# A minibinder against a dCMP deaminase family protein

The target is a member of the dCMP deaminase family, enzymes that convert dCMP to dUMP. Its binding site comprises the exposed face of its N-terminal helix and a neighbouring loop. All structures and changes in binding described here are computed, not measured.

Target sequence: MSEKWDRRFLALAEHIAQWSKDPSTKTGAVIVDHNNRVVSVGYNGFPRGVEDTVERLENREVKYKIIVHCERNALLFAHASVEGCRLYTWPFMSCATCAAMVIQAGITEVVAPFSDNPRWIADFDLAKKLFFEARVRVRLLS

Starting binder, 78 residues: GITIQFMKNSPDEDSDENDSVKFFDADGNLLREITFSEFDADDPSTAAMKFVAYVSKAGLPGSAEELNAAFKAFKASQ

The target helix presents positively charged Lys4 and Arg8 alongside Trp5, Phe9, Leu12, His15 and Trp19, while the loop runs from Asn35 to Val38. In the starting model, the binder's first strand pairs with that loop, its acidic loop faces the charged residues, and its first helix lies along the target helix. Each trial mutates the parent sequence, meaning the best design so far, and is compared with it.

## The acidic loop and its neighbours

Trial 1 makes Asp12→Ile/Glu13→Ser, and predicted affinity falls sharply. In the parent, Asp12 grazes target Lys4 and Glu13 hydrogen bonds to target Ser2. The variant has no reliable docking arrangement. Removing negative charge near a lysine may be costly, but the effects of these mutations cannot be separated.

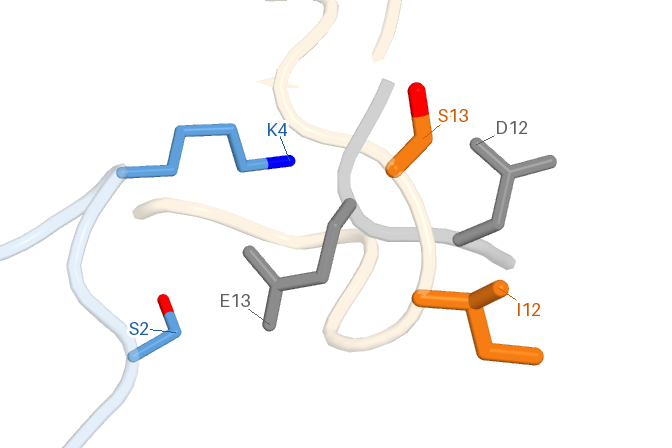
Asp12→Ile/Glu13→Ser overlaid on the parent pose near target Ser2 and Lys4, with old side chains gray, new ones orange and target residues blue. These views use one predicted model apiece and draw its polar contacts as dashes; the text follows the consensus of the predictions, so the two can differ.

With Asp19→Gln/Ala53→Tyr in trial 2, predicted affinity falls steeply. Asp19 forms salt bridges with target Lys4 and Arg8 and rests against Trp5, while Ala53 in the binder helix touches target His15. The variant cannot be placed with confidence. Glutamine lacks the charge for salt bridges, and tyrosine may crowd a space that fits a methyl group.

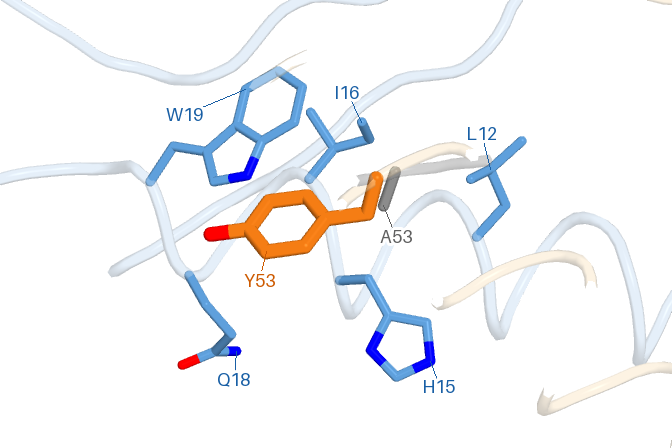
Ala53→Tyr overlaid on the parent pose, with target Leu12, His15, Ile16, Gln18 and Trp19.

Trial 3, Phe6→Asn/Ala53→Ile, brings a large fall in predicted affinity. Phe6, on the first strand, nestles against target Trp5, Phe9 and Val38, and its backbone hydrogen bonds to that of Asn36. No convincing pose remains. Polar asparagine seems a poor match for this hydrophobic patch, although the enlargement of Ala53 beside target His15 could also be responsible.

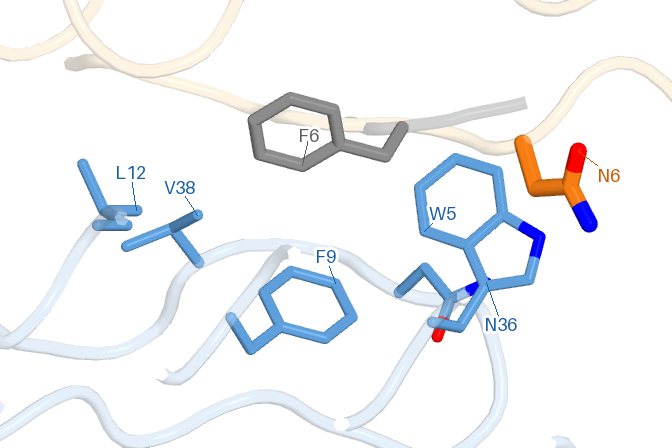
Phe6→Asn overlaid on the parent pose, with target Trp5, Phe9, Leu12, Asn36 and Val38.

Trial 4 tests Phe6→Leu/Met49→Glu, and predicted affinity falls a long way, leaving the pose uncertain. Leucine stays hydrophobic but gives up the ring that meets target Trp5 and Phe9. Met49, in the binder helix, lies against target Arg8 and Leu12. Glutamate there might attract the arginine, but would also put a charge beside the leucine. Either mutation could account for the loss.

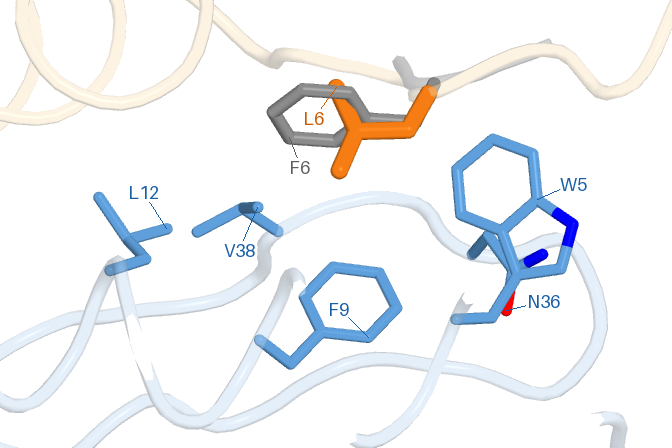
Phe6→Leu with target Trp5, Phe9, Leu12, Asn36 and Val38.

For Asp19→Ile/Ser56→Leu, trial 5, predicted affinity falls far below the parent's. Isoleucine cannot replace the salt bridges from Asp19 to target Lys4 and Arg8, and helical Ser56 only brushes target Trp19 to begin with. The lost charge is a plausible cause, though there is no trustworthy pose to show what either new side chain does.

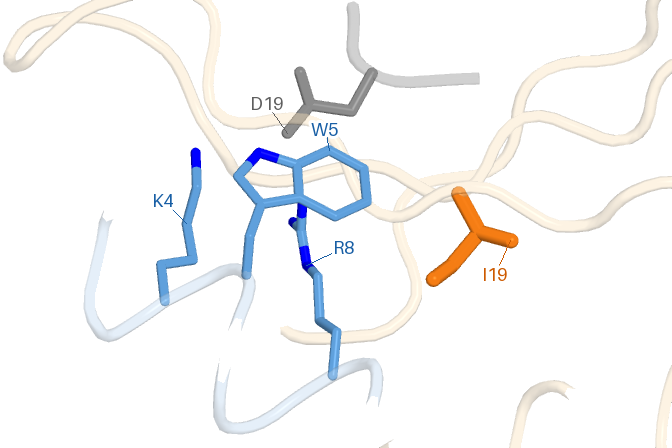
Asp19→Ile overlaid on the parent pose, with target Lys4, Trp5 and Arg8.

## The binder helix

Trial 6 introduces Val52→Leu alone, and predicted affinity falls sharply. Valine sits against target Leu12, whereas leucine makes no lasting contact with the target. Both are hydrophobic, so shape is the likely issue: the longer side chain may not fit where the helices meet.

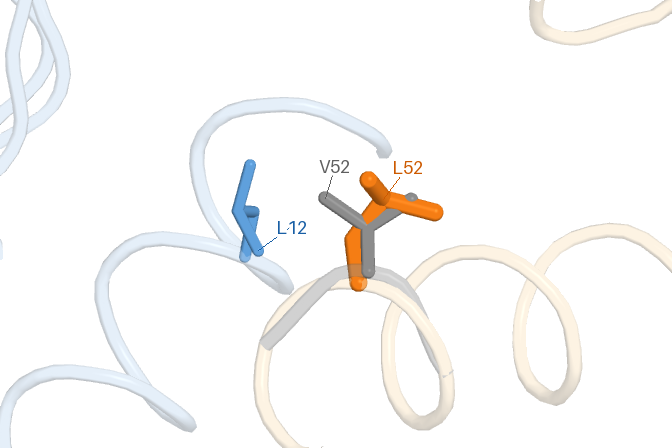
Val52→Leu with target Leu12.

In trial 7, Asp19→Leu/Lys57→Ile, predicted affinity falls heavily and no dependable pose emerges. Loop residue Asp19 again gives up the charge that pairs with target Lys4 and Arg8. Lys57 lies against target Trp19, where its long, flexible chain may follow the ring better than branched isoleucine could. The share due to each is unknown.

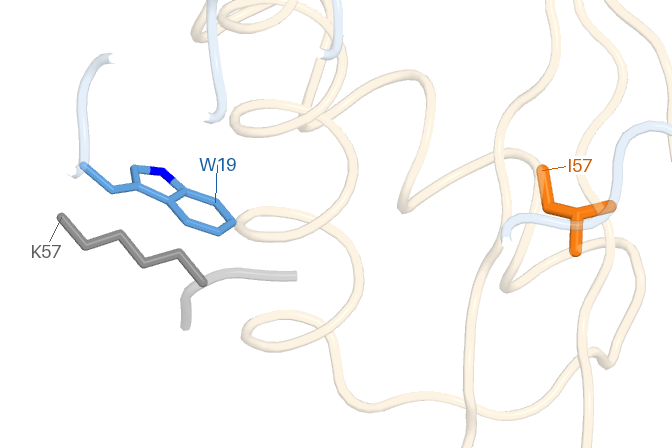
Lys57→Ile overlaid on the parent pose, with target Trp19.

Trial 8 makes Thr46→Asp, and predicted affinity rises. Threonine scarcely reaches target His15, but aspartate hydrogen bonds to it, a natural pairing of carboxylate and imidazole. Further along the binder helix, Ala53 gains contact with target Ile16 and Lys57 gains a hydrogen bond to target Tyr43, suggesting that the helix seats more closely. This variant becomes the parent sequence.

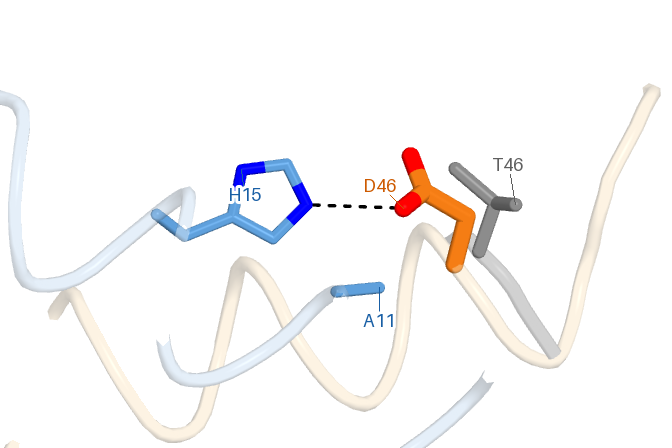
Thr46→Asp with target Ala11 and His15.

## The loop facing target Lys4 and Arg8

With Asp19→Ser in trial 9, predicted affinity falls steeply. The binder adopts a different pose, in which Ser19 touches target Phe132 instead of Lys4, Trp5 and Arg8. This mutation isolates position 19. Together with the glutamine, isoleucine and leucine variants, it suggests that the negative charge helps hold the binder at its site.

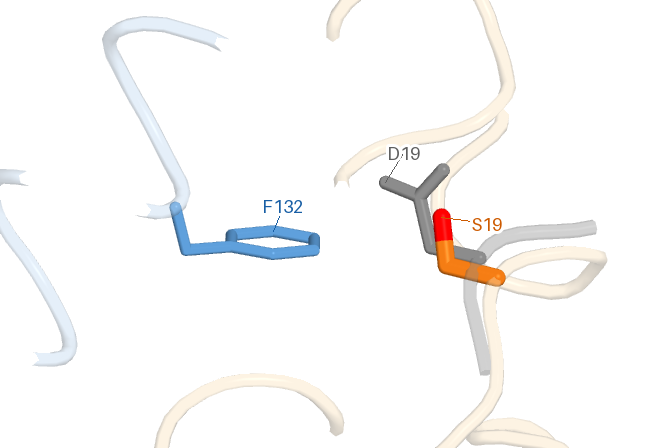
Asp19→Ser with the parent binder laid onto the new pose, beside target Phe132.

Trial 10, Asp16→Asn/Lys50→Gln, produces a large fall in predicted affinity. Asp16 forms a salt bridge with target Arg8, while neutral asparagine only skims Lys4 and Arg8. Binder Asp12 also loses a backbone hydrogen bond to target Lys4. Gln50 keeps the contact that Lys50 makes with target His15, so the lost salt bridge is the likelier cause, though it is not tested alone.

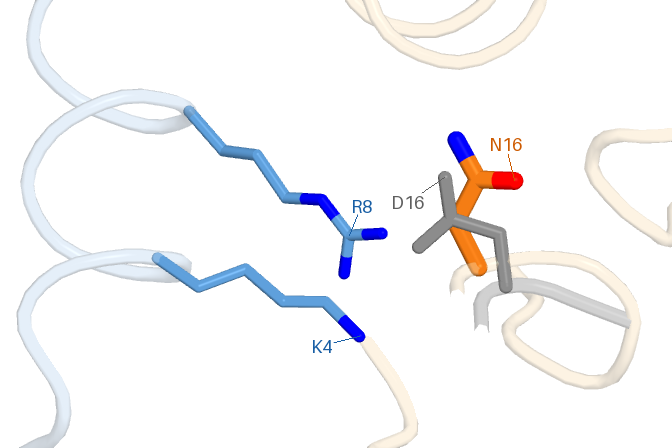
Asp16→Asn with target Lys4 and Arg8.

## The first strand and its flanks

Trial 11 tests Gln5→Ile, and predicted affinity falls sharply. Glutamine hydrogen bonds to the backbone of target Asn35 and lies along Arg37. Isoleucine has no polar group and branches close to the backbone. Without a credible pose for the variant, it is unclear which difference matters.

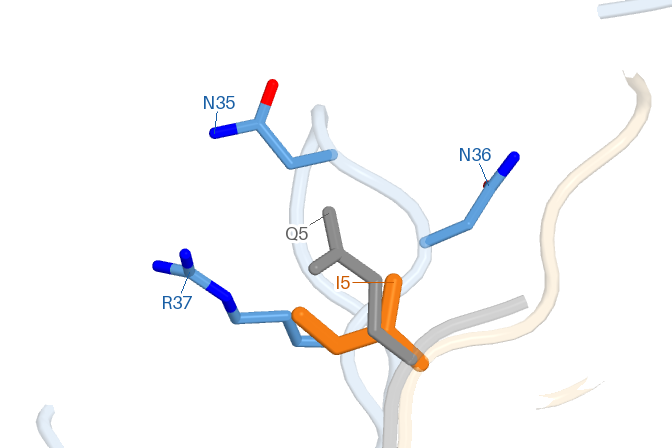
Gln5→Ile overlaid on the parent pose, with target Asn35, Asn36 and Arg37.

Gly1→Gln, in trial 12, leaves predicted affinity about the same. Glycine has no persistent target contact, whereas glutamine reaches target His79. A contact from the presumably mobile chain end seems to add little, and the mutation is not kept.

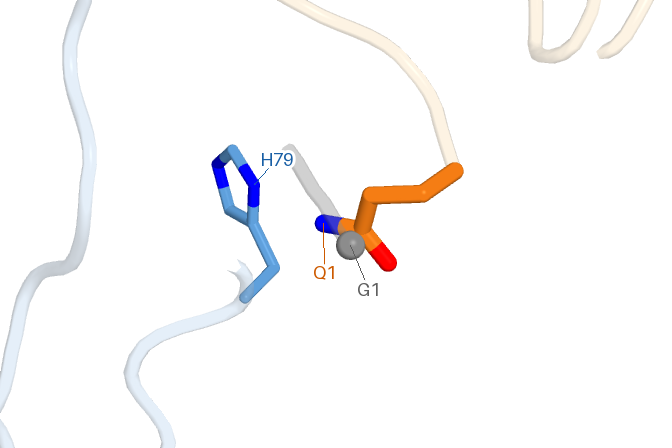
Gly1→Gln with target His79.

In trial 13, Lys8→Asp/Pro61→Gly, predicted affinity rises. Binder Lys8, just beyond the strand, rests on target Trp5. Aspartate keeps that contact, adds a hydrogen bond to Trp5 and forms a salt bridge with target Lys4, although binder Asp12 loses its backbone hydrogen bond to that lysine. Position 61 stays clear of the target with either residue. The charge reversal probably drives the gain, but an indirect effect of glycine cannot be excluded. Both mutations enter the parent sequence.

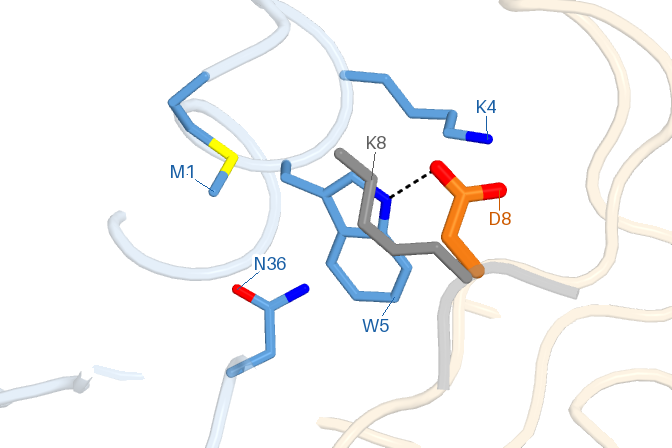
Lys8→Asp with target Met1, Lys4, Trp5 and Asn36.

Trial 14 makes Ile4→Val/Gln5→Phe, and predicted affinity holds roughly level. Valine preserves both the backbone pairing and the side-chain contact with target Val38. Phenylalanine gives up the hydrogen bond to target Asn35 but still lies along Arg37, which binder Thr3 now touches too. That hydrogen bond thus appears dispensable here, and the problem with isoleucine at position 5 may be its shape. The parent is unchanged.

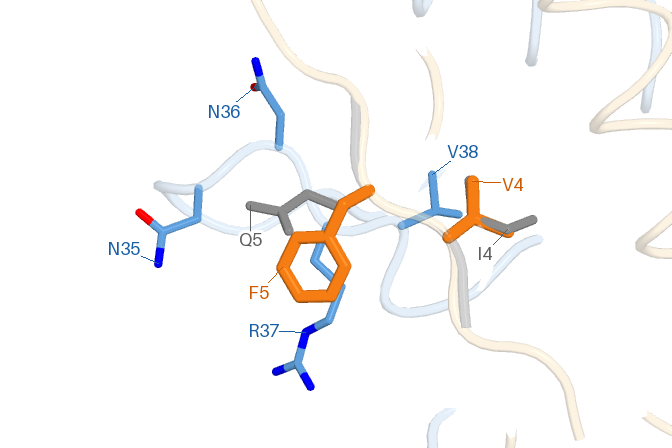
Ile4→Val/Gln5→Phe with target Asn35, Asn36, Arg37 and Val38.

## Side chains near target Leu12 and Ser2

With Val52→Ala in trial 15, predicted affinity hardly moves. Alanine makes only glancing contact with target Leu12, which valine sits against. Set beside the leucine variant, this suggests that position 52 tolerates shrinking better than growing. Valine stays.

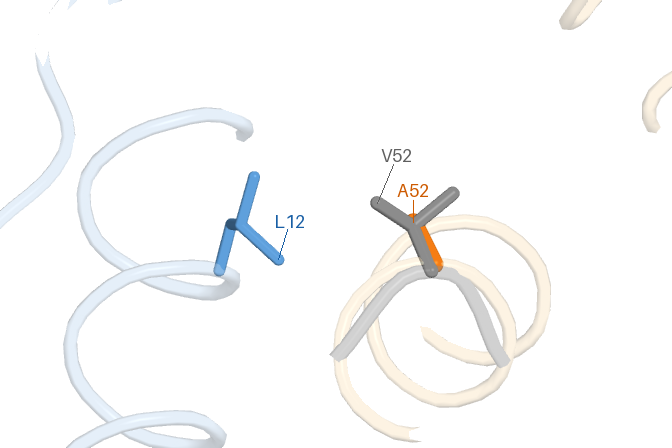
Val52→Ala with target Leu12.

Trial 16, Glu13→Arg, shows no clear change in predicted affinity. In this parent, loop residue Glu13 only grazes target Ser2 and Lys4, and arginine makes no sustained contact. Charge seems to matter little at this peripheral position, and the mutation is not adopted.

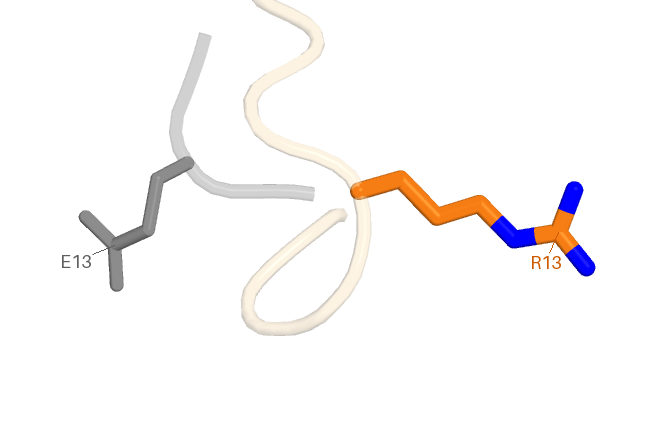
Glu13→Arg with the parent binder laid onto the new pose, with no target residue close enough to draw.

## What the target wants from a binder

The best design comes from trial 13 and carries Lys8→Asp/Thr46→Asp/Pro61→Gly. Its predicted affinity is far above that of the starting binder, and its interface is modelled with confidence.

Final sequence: GITIQFMDNSPDEDSDENDSVKFFDADGNLLREITFSEFDADDPSDAAMKFVAYVSKAGLGGSAEELNAAFKAFKASQ

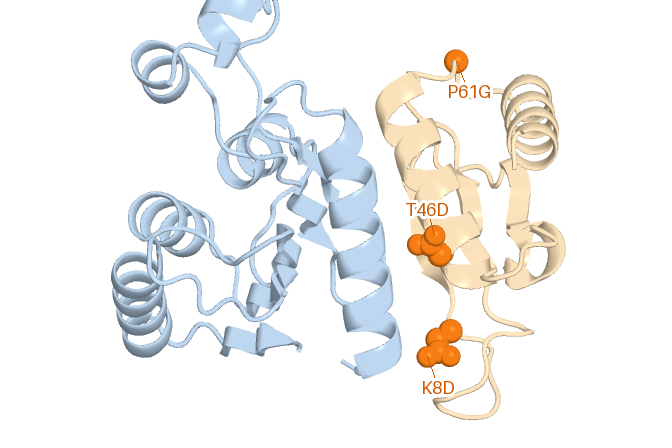
The final complex, with the target pale blue, the binder pale orange and the side chains that differ from the start as orange spheres.

The predictions favor negative charge directed at target Lys4 and Arg8, supplied by binder Asp8, Asp16 and Asp19, with the firmest evidence for Asp19. They also favor Asp46 as a hydrogen-bond partner for target His15.

On the strand, they favor backbone pairing with target Asn36 and Val38, isoleucine or valine at binder position 4, and glutamine or phenylalanine at position 5. Along the helix, position 52 suits valine or alanine. Aromatic Phe6, hydrophobic Met49, small Ala53 and long Lys57 are sensible to retain, although each is changed only alongside another mutation.

The predictions argue against neutralizing Asp19 and probably Asp16, placing isoleucine at position 5, and enlarging the helix side chains that face target Leu12 and perhaps His15.